# Replacements in a minibinder against a DUF302 protein

An arginine on a helix of the target, a DUF302 domain-containing protein from Lactobacillaceae, lay against methionine, tryptophan, leucine and valine side chains of the 79-residue starting minibinder. All structures and binding effects described here were computed, not measured.

Target sequence: MEHVIVNSNIDTVEKKVVDFIHGKGFKVFDNIDQKAEASNVGLEIPETRLIIFGNPKVGTLLMQENDDITFELPIKVLLIAKDEQTELIYRNPYDFPGNDQLKDRGKKIIEKMHHMYQEMIEAAK

Starting binder: NAKEKLIENGLDQFIDDVESLPDDEDSAPFEGENEDGDTLVLLVFLFGESEDDVYYDVMYWKKDNLDEVQDFDMYKEKQ

Modelled complex:
Amino acid sequence: MEHVIVNSNIDTVEKKVVDFIHGKGFKVFDNIDQKAEASNVGLEIPETRLIIFGNPKVGTLLMQENDDITFELPIKVLLIAKDEQTELIYRNPYDFPGNDQLKDRGKKIIEKMHHMYQEMIEAAK
Amino acid sequence: NAKEKLIENGLDQFIDDVESLPDDEDSAPFEGENEDGDTLVLLVFLFGESEDDVYYDVMYWKKDNLDEVQDFDMYKEKQ
């Protein structure tokens, strides 16, 4: 798992991440508020948001090549509040199970996903 | 430069498709046959923009050959 700290609060980082996703023409499939879920059962955690996103036009091409990768899709990023900072956590696309089964098409998609996450981190800063 | 890049890569048939993309969208893969009768598949990723231009990453391959994929980047003027 990749871990990155940015010097902005979680609401600012979330807005930047969602704006980045939409700027790529991707969809946000879900944004899960884990703190709200914990509070609903009387338990407490820091602000914790799971953003589930992707582009089916691209993800389906990976799904055609490997079943284990299909389990990793749609991709996601986790935001956790750390005082005045935000931690971003994601699985490095090069670490997806099933990558060694991909043809050149799938391998180039993995490379582009990895670069997309690097750009997302820069946009969130 | 998108038109020039498409021509350089033998993707002339996709020029109108790419030029018709909205500034804020990529596409489903485009398919078309080349002069040799091969089915080409073109996938366009939206990767950024400037004040005047939209930037894309492009992958293309023959439909029957996923182990020989070409890629390049290009840009077009915003509409």

That arginine, Arg105, belonged to a site rich in lysines. Each variant was compared with the reference, meaning the best design up to that point.

## D67Q

The binder's loop residue Asp67 formed a salt bridge with target Lys103 and a hydrogen bond to the Asp104 backbone. Swapping in D67Q left predicted binding about the same, and the reference stood. Glutamine kept the hydrogen bond and the packing against Lys103, suggesting that the salt bridge added little.

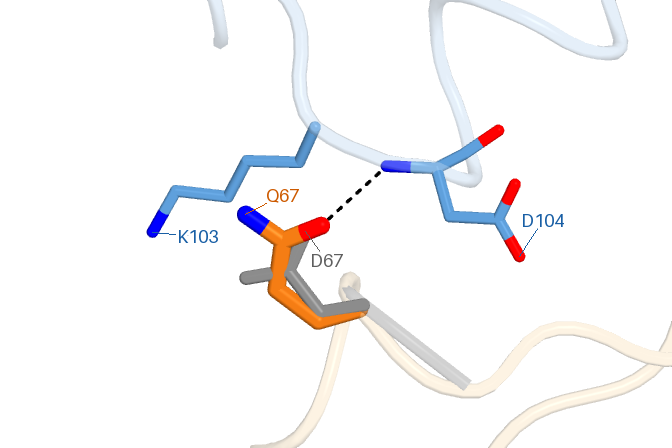
D67Q beside target Lys103 and Asp104, with the old side chain gray, the new one orange and target residues blue. Each close-up shows one of several predicted models, with close polar atoms joined by dashes; the text goes by what most predictions agree on, which may be fewer bonds.

## L46V and F47D

On the binder's second strand, Leu46 rested against target Lys24, and Phe47 made a backbone hydrogen bond to it. Engineered into the reference, the pair preserved modelled binding and was not kept. Val46 only grazed Lys24, while Asp47 sat near the like charge of target Glu119, with no evident net cost.

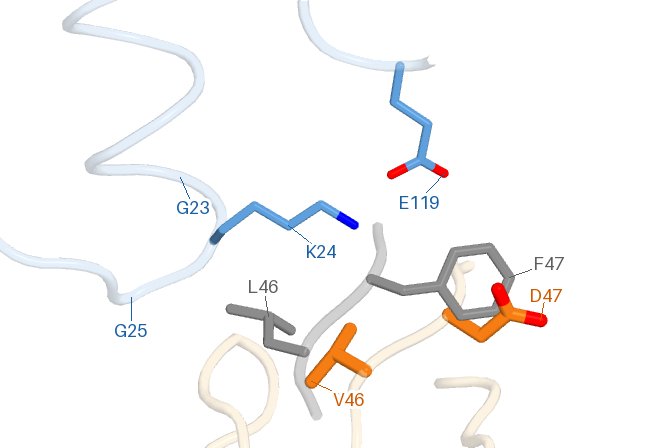
L46V and F47D with target Gly23, Lys24, Gly25 and Glu119.

## D26G

Asp26, in a binder loop, hydrogen-bonded to target Asn55 and paired with Lys57. D26G counted as a predicted upgrade and became the reference. Glycine gave up both interactions, but binder Glu25 took over the salt bridge to Lys57. A more flexible backbone may have let the loop settle more comfortably.

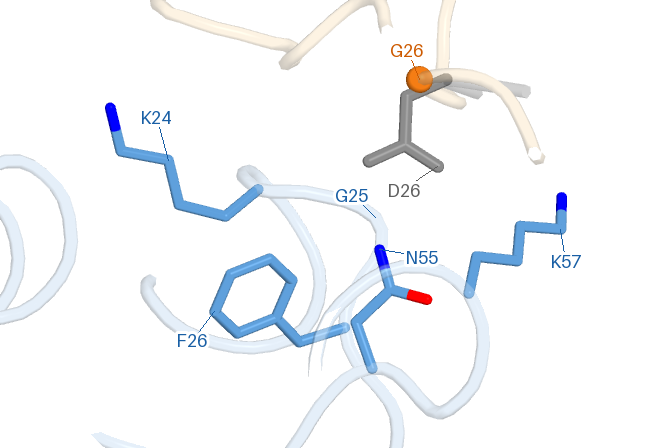
D26G with target Lys24, Phe26, Asn55 and Lys57.

## D67Y and E68R

Binder Asp67 engaged target Lys103 and Asp104, while its loop neighbour Glu68 scarcely reached Asp104. What these replacements produced was much weaker predicted binding. The variant could not be placed reliably on the target. Removing two acids and adding an arginine plausibly disfavored this lysine-rich surface, though neither replacement was tested alone.

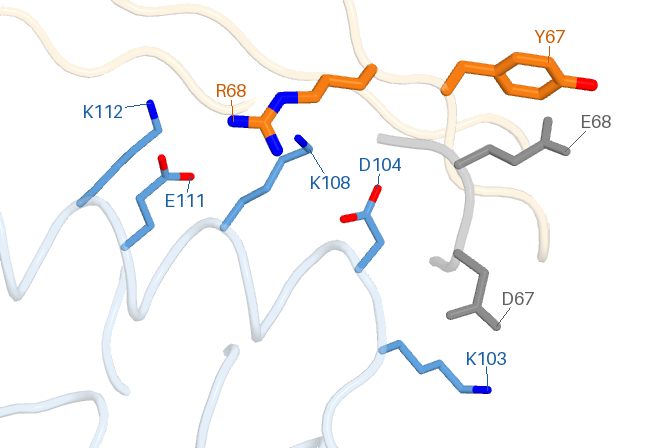
D67Y and E68R laid onto the earlier design's pose, near target Lys103, Asp104 and Lys108.

## V69H

The binder's loop residue Val69 nestled against target Asp104, Arg105 and Lys108, with a backbone hydrogen bond to Asp104. Swapping in V69H left a far weaker predicted binder. No dependable bound arrangement emerged, perhaps because the larger, more polar ring did not fit the space valine had filled.

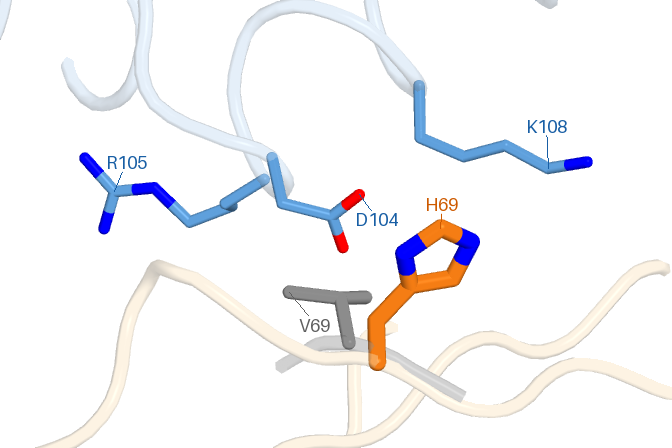
V69H with target Asp104, Arg105 and Lys108.

## A28Y, M59V and L66W

Binder Ala28, on the first strand, touched target Lys57; Met59, on the third, spanned target Arg105, Lys108, Ile109 and Lys112; and Leu66, in a loop, lay against target Lys103 and Arg105. Built into the reference, the replacements loosened modelled binding greatly. Tyr28 kept its contact and Trp66 additionally reached target Gln64 and Glu65, but Val59 retained only Lys108. Losing methionine's reach was a likely cause, although it was not isolated.

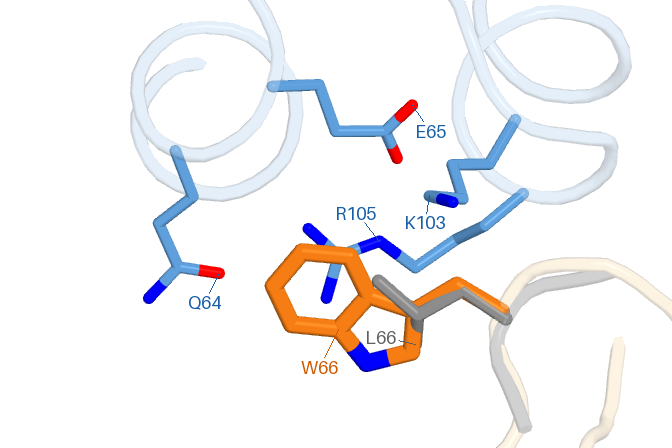
L66W with target Gln64, Glu65, Lys103 and Arg105.

## P29L and F47D

Pro29, on the binder's first strand, leaned on target Leu61, and binder Phe47 made its backbone hydrogen bond to target Lys24. The pair amounted to a computed upgrade and was carried forward. Leu29 still met Leu61, Asp47 added a salt bridge to Lys24 despite nearby target Glu119, and binder Ser27 gained a backbone hydrogen bond to target Lys57. Relieving the strand of proline may have helped, as may the new charge pair, though F47D had brought no gain alongside L46V.

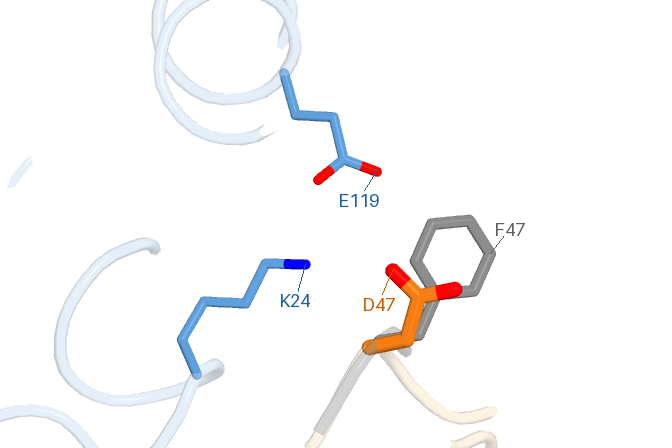
F47D with target Lys24 and Glu119.

## S27G

Ser27, on the binder's first strand, hydrogen-bonded to target Asn55 and, through the backbone, to Lys57. What S27G produced was essentially unaltered predicted binding, so serine stayed. Glycine kept only the backbone bond, suggesting that the bond to Asn55 was dispensable.

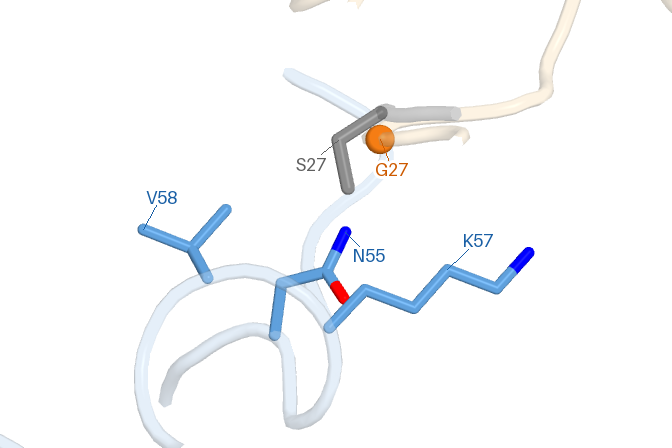
S27G with target Asn55, Lys57 and Val58.

## G26W and L66Y

Binder Gly26 skimmed target Lys24, Gly25 and Asn55, while binder Leu66 packed against target Lys103 and Arg105. Swapping in both aromatics left the binder much weaker in the prediction. Tyr66 kept leucine's contacts and added target Glu65. Trp26 pressed against target Lys24, Phe26 and Val58, while binder Leu46 and Asp47 lost their hold on Lys24. Tryptophan may therefore have displaced better interactions than it supplied.

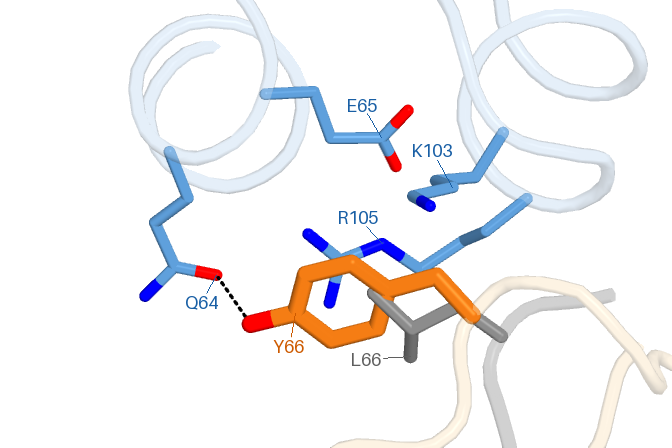
L66Y with target Gln64, Glu65, Lys103 and Arg105.

## P22A, S27G and D71E

The binder's loop residue Pro22 had no lasting target contact, and Ser27 bonded to target Asn55 and Lys57. Asp71, on the binder's fourth strand, touched target Lys108 and paired with Lys112. Engineered in together, the replacements tightened modelled binding and gave the new reference.

Ala22 stayed off the interface, Gly27 made only glancing contacts, and Glu71 kept both lysines while nearing the like charge of target Glu111. Binder Gly26 and Val69 gained backbone hydrogen bonds to target Asn55 and Lys108 respectively, and binder Trp61 reached target Leu61, although binder Glu25 lost its salt bridge. The gain may have come from this reseating, which could not be assigned to one replacement.

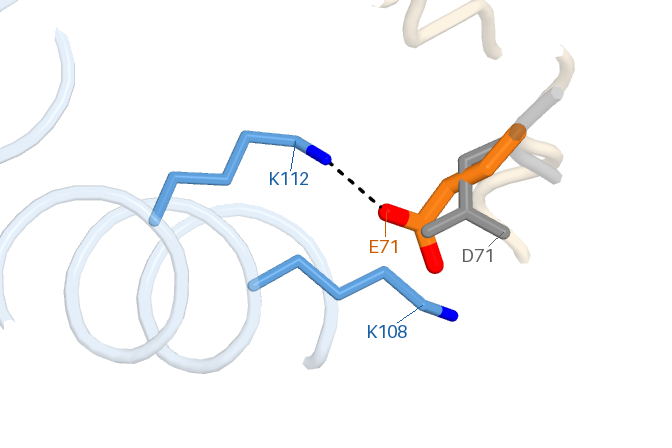
D71E with target Lys108 and Lys112.

## G27S and D47W

Binder Gly27 lightly brushed target Phe26, Asn55, Lys57 and Val58, and binder Asp47 paired with target Lys24. This combination was a predicted downgrade. Trp47 kept the backbone bond but lost the salt bridge. Ser27 regained its hydrogen bonds, while the contacts of binder Gly26 with target Asn55 and binder Trp61 with target Leu61 disappeared. Either replacement could have been responsible.

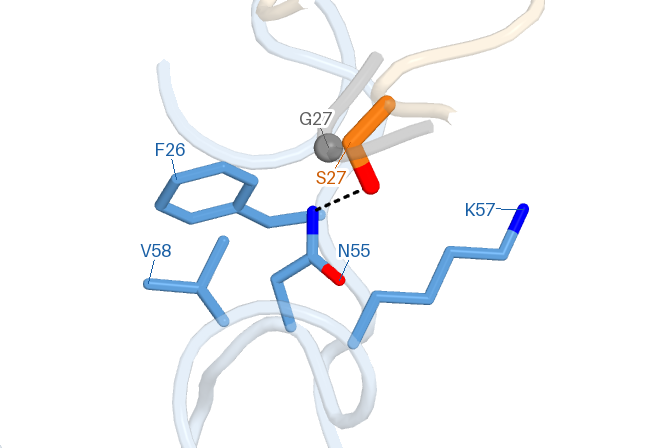
G27S with target Phe26, Asn55, Lys57 and Val58.

## E68D

The binder's Glu68 had only marginal contact with target Asp104. What E68D produced was about the same computed binding, and it was not adopted. Aspartate was equally peripheral and carried the same charge, which probably explained the tolerance.

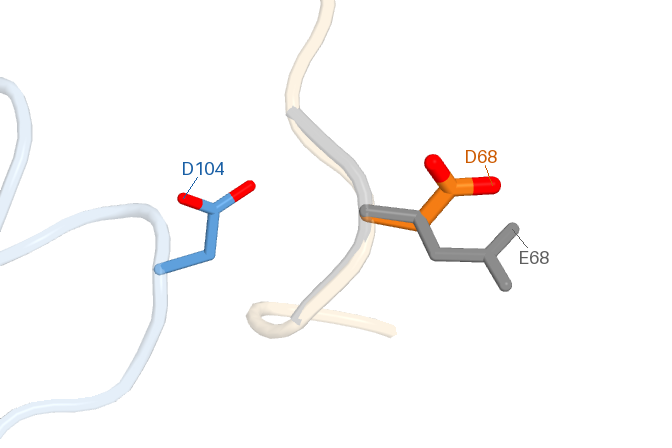
E68D beside target Asp104.

## M59E, W61D and E68Y

On the binder's third strand, Met59 lay along the target helix bearing Ile109, and Trp61 covered target Leu61 and Arg105. Binder Glu68 remained at the fringe. Swapping in all three left a far weaker predicted binder, with no trustworthy placement on the target. Acids might seem suited to so basic a site, but this patch probably needed nonpolar cover for its leucine, isoleucine and the hydrocarbon stems of its basic residues.

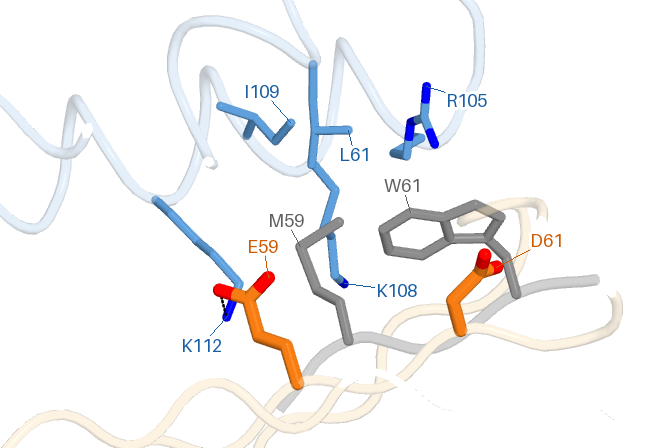
M59E and W61D with target Leu61, Arg105, Lys108, Ile109 and Lys112.

## L29E and M59R

Binder Leu29 rested on target Lys57 and Leu61, and binder Met59 on target Arg105, Lys108, Ile109 and Lys112. Introduced into the reference, the pair loosened predicted binding severely. No reliable complex was obtained. Both replacements put charge into nonpolar contacts, and arginine would also have faced positive neighbours, so either may have contributed.

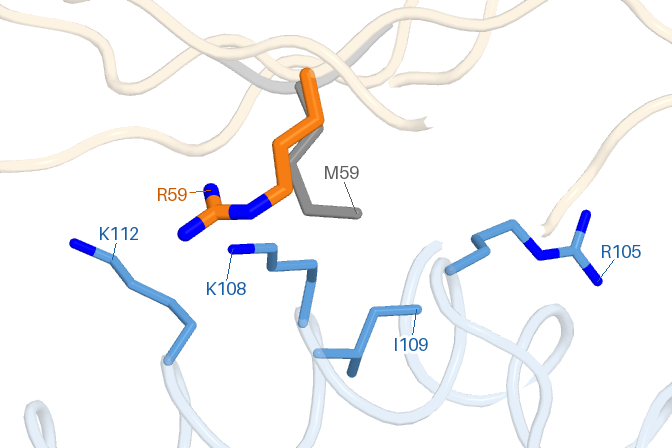
M59R with target Arg105, Lys108, Ile109 and Lys112.

## W61F

The binder's Trp61 bridged target Leu61 and Arg105. W61F registered as a large downgrade in modelled binding. Phenylalanine held Arg105 but lost Leu61, which binder Leu43 now touched instead. As the sole replacement, it implied that a smaller aromatic ring could not stand in for the broad indole.

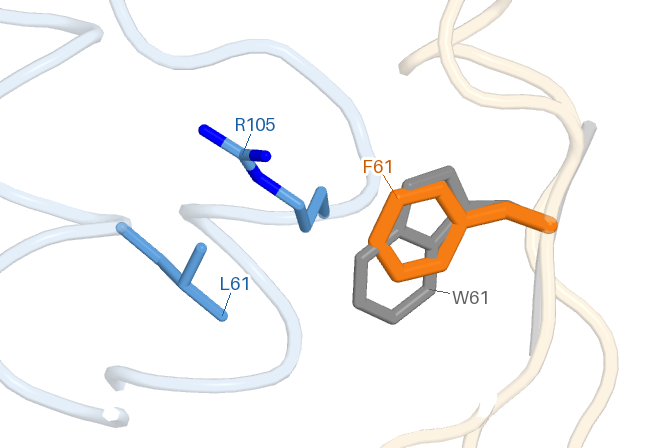
W61F with target Leu61 and Arg105.

## A28Q, W61Y and E68H

Binder Ala28 and Glu68 just grazed target Lys57 and Asp104 respectively, while binder Trp61 lay across target Leu61 and Arg105. What the replacements produced was weaker predicted binding. Gln28 hydrogen-bonded to Lys57, His68 stayed peripheral, and Tyr61 packed against and hydrogen-bonded to Arg105 but missed Leu61. The new polar bonds may have made the loss milder than with phenylalanine.

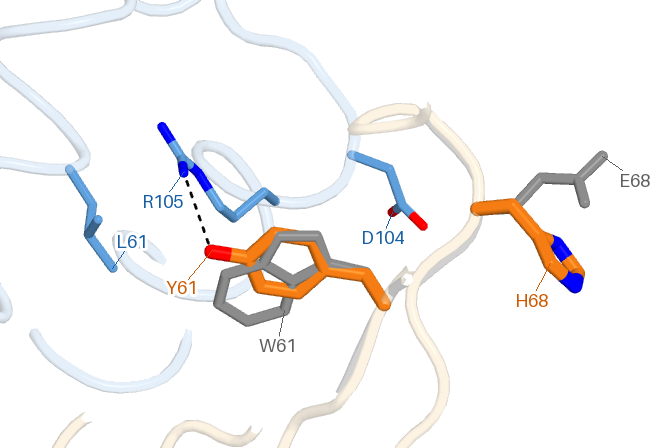
W61Y and E68H with target Leu61, Asp104 and Arg105.

## L66V

Binder Leu66 packed against target Lys103 and Arg105 and bonded backbone to backbone with Asp104 and Arg105. Swapping in L66V left an equally good predicted binder, and the reference was unchanged. Valine kept the packing and the Arg105 bond, which apparently sufficed, although the Asp104 bond and binder Asp67's salt bridge were lost.

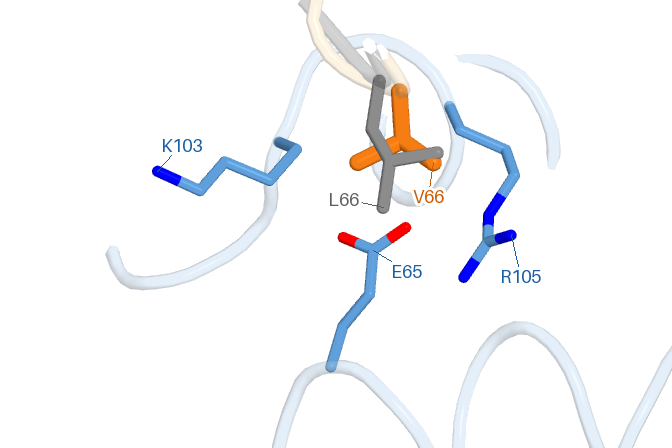
L66V with target Glu65, Lys103 and Arg105.

## G27T, D57Y and W61Y

Binder Gly27 sat loosely by target Asn55 and Lys57, Asp57 on the binder's third strand paired with target Lys112, and binder Trp61 covered target Leu61 and Arg105. Engineered into the reference, the replacements loosened computed binding sharply. Thr27 added hydrogen bonds and packing, Tyr57 traded the salt bridge for packing, and Tyr61 bonded to Arg105. Target Leu61 lost contact with both binder positions 29 and 61, a plausible cause among several.

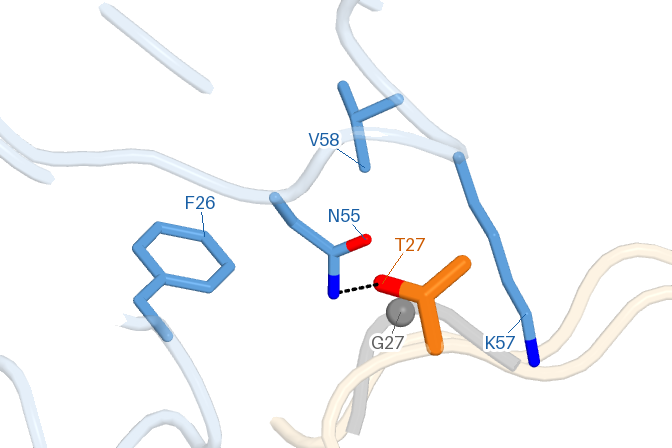
G27T with target Phe26, Asn55, Lys57 and Val58.

## The final design and what the target wants

The best design carried P22A, D26G, S27G, P29L, F47D and D71E. It was predicted to bind far better than the start, with a confidently modelled interface.

Final binder: NAKEKLIENGLDQFIDDVESLADDEGGALFEGENEDGDTLVLLVFLDGESEDDVYYDVMYWKKDNLDEVQEFDMYKEKQ

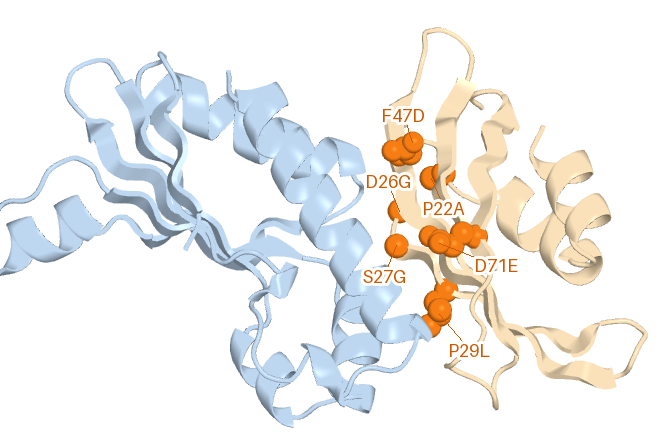
The final complex, with the target pale blue, the binder pale orange and side chains that differ from the start as orange spheres.

The predictions favored a nonpolar centre on the binder: tryptophan at 61 across target Leu61 and Arg105, compact valine at 69, and probably a long, uncharged side chain at 59, which was only changed in combination. Binder Leu29, Leu43 and Phe45 extended this surface, and position 66 accepted leucine or valine.

Around that centre, the favored designs had acids at binder 47, facing target Lys24, and at 57 and 71, facing target Lys112. Glycine suited binder position 26 and, in combination, 27. The salt bridge from binder 67 appeared optional, and either acid served at 68.

The predictions disfavored a smaller ring at 61 and histidine at 69, along with combinations that put charge into the centre, bulk at 26 and 66, or tyrosine and arginine in place of the acids at 67 and 68.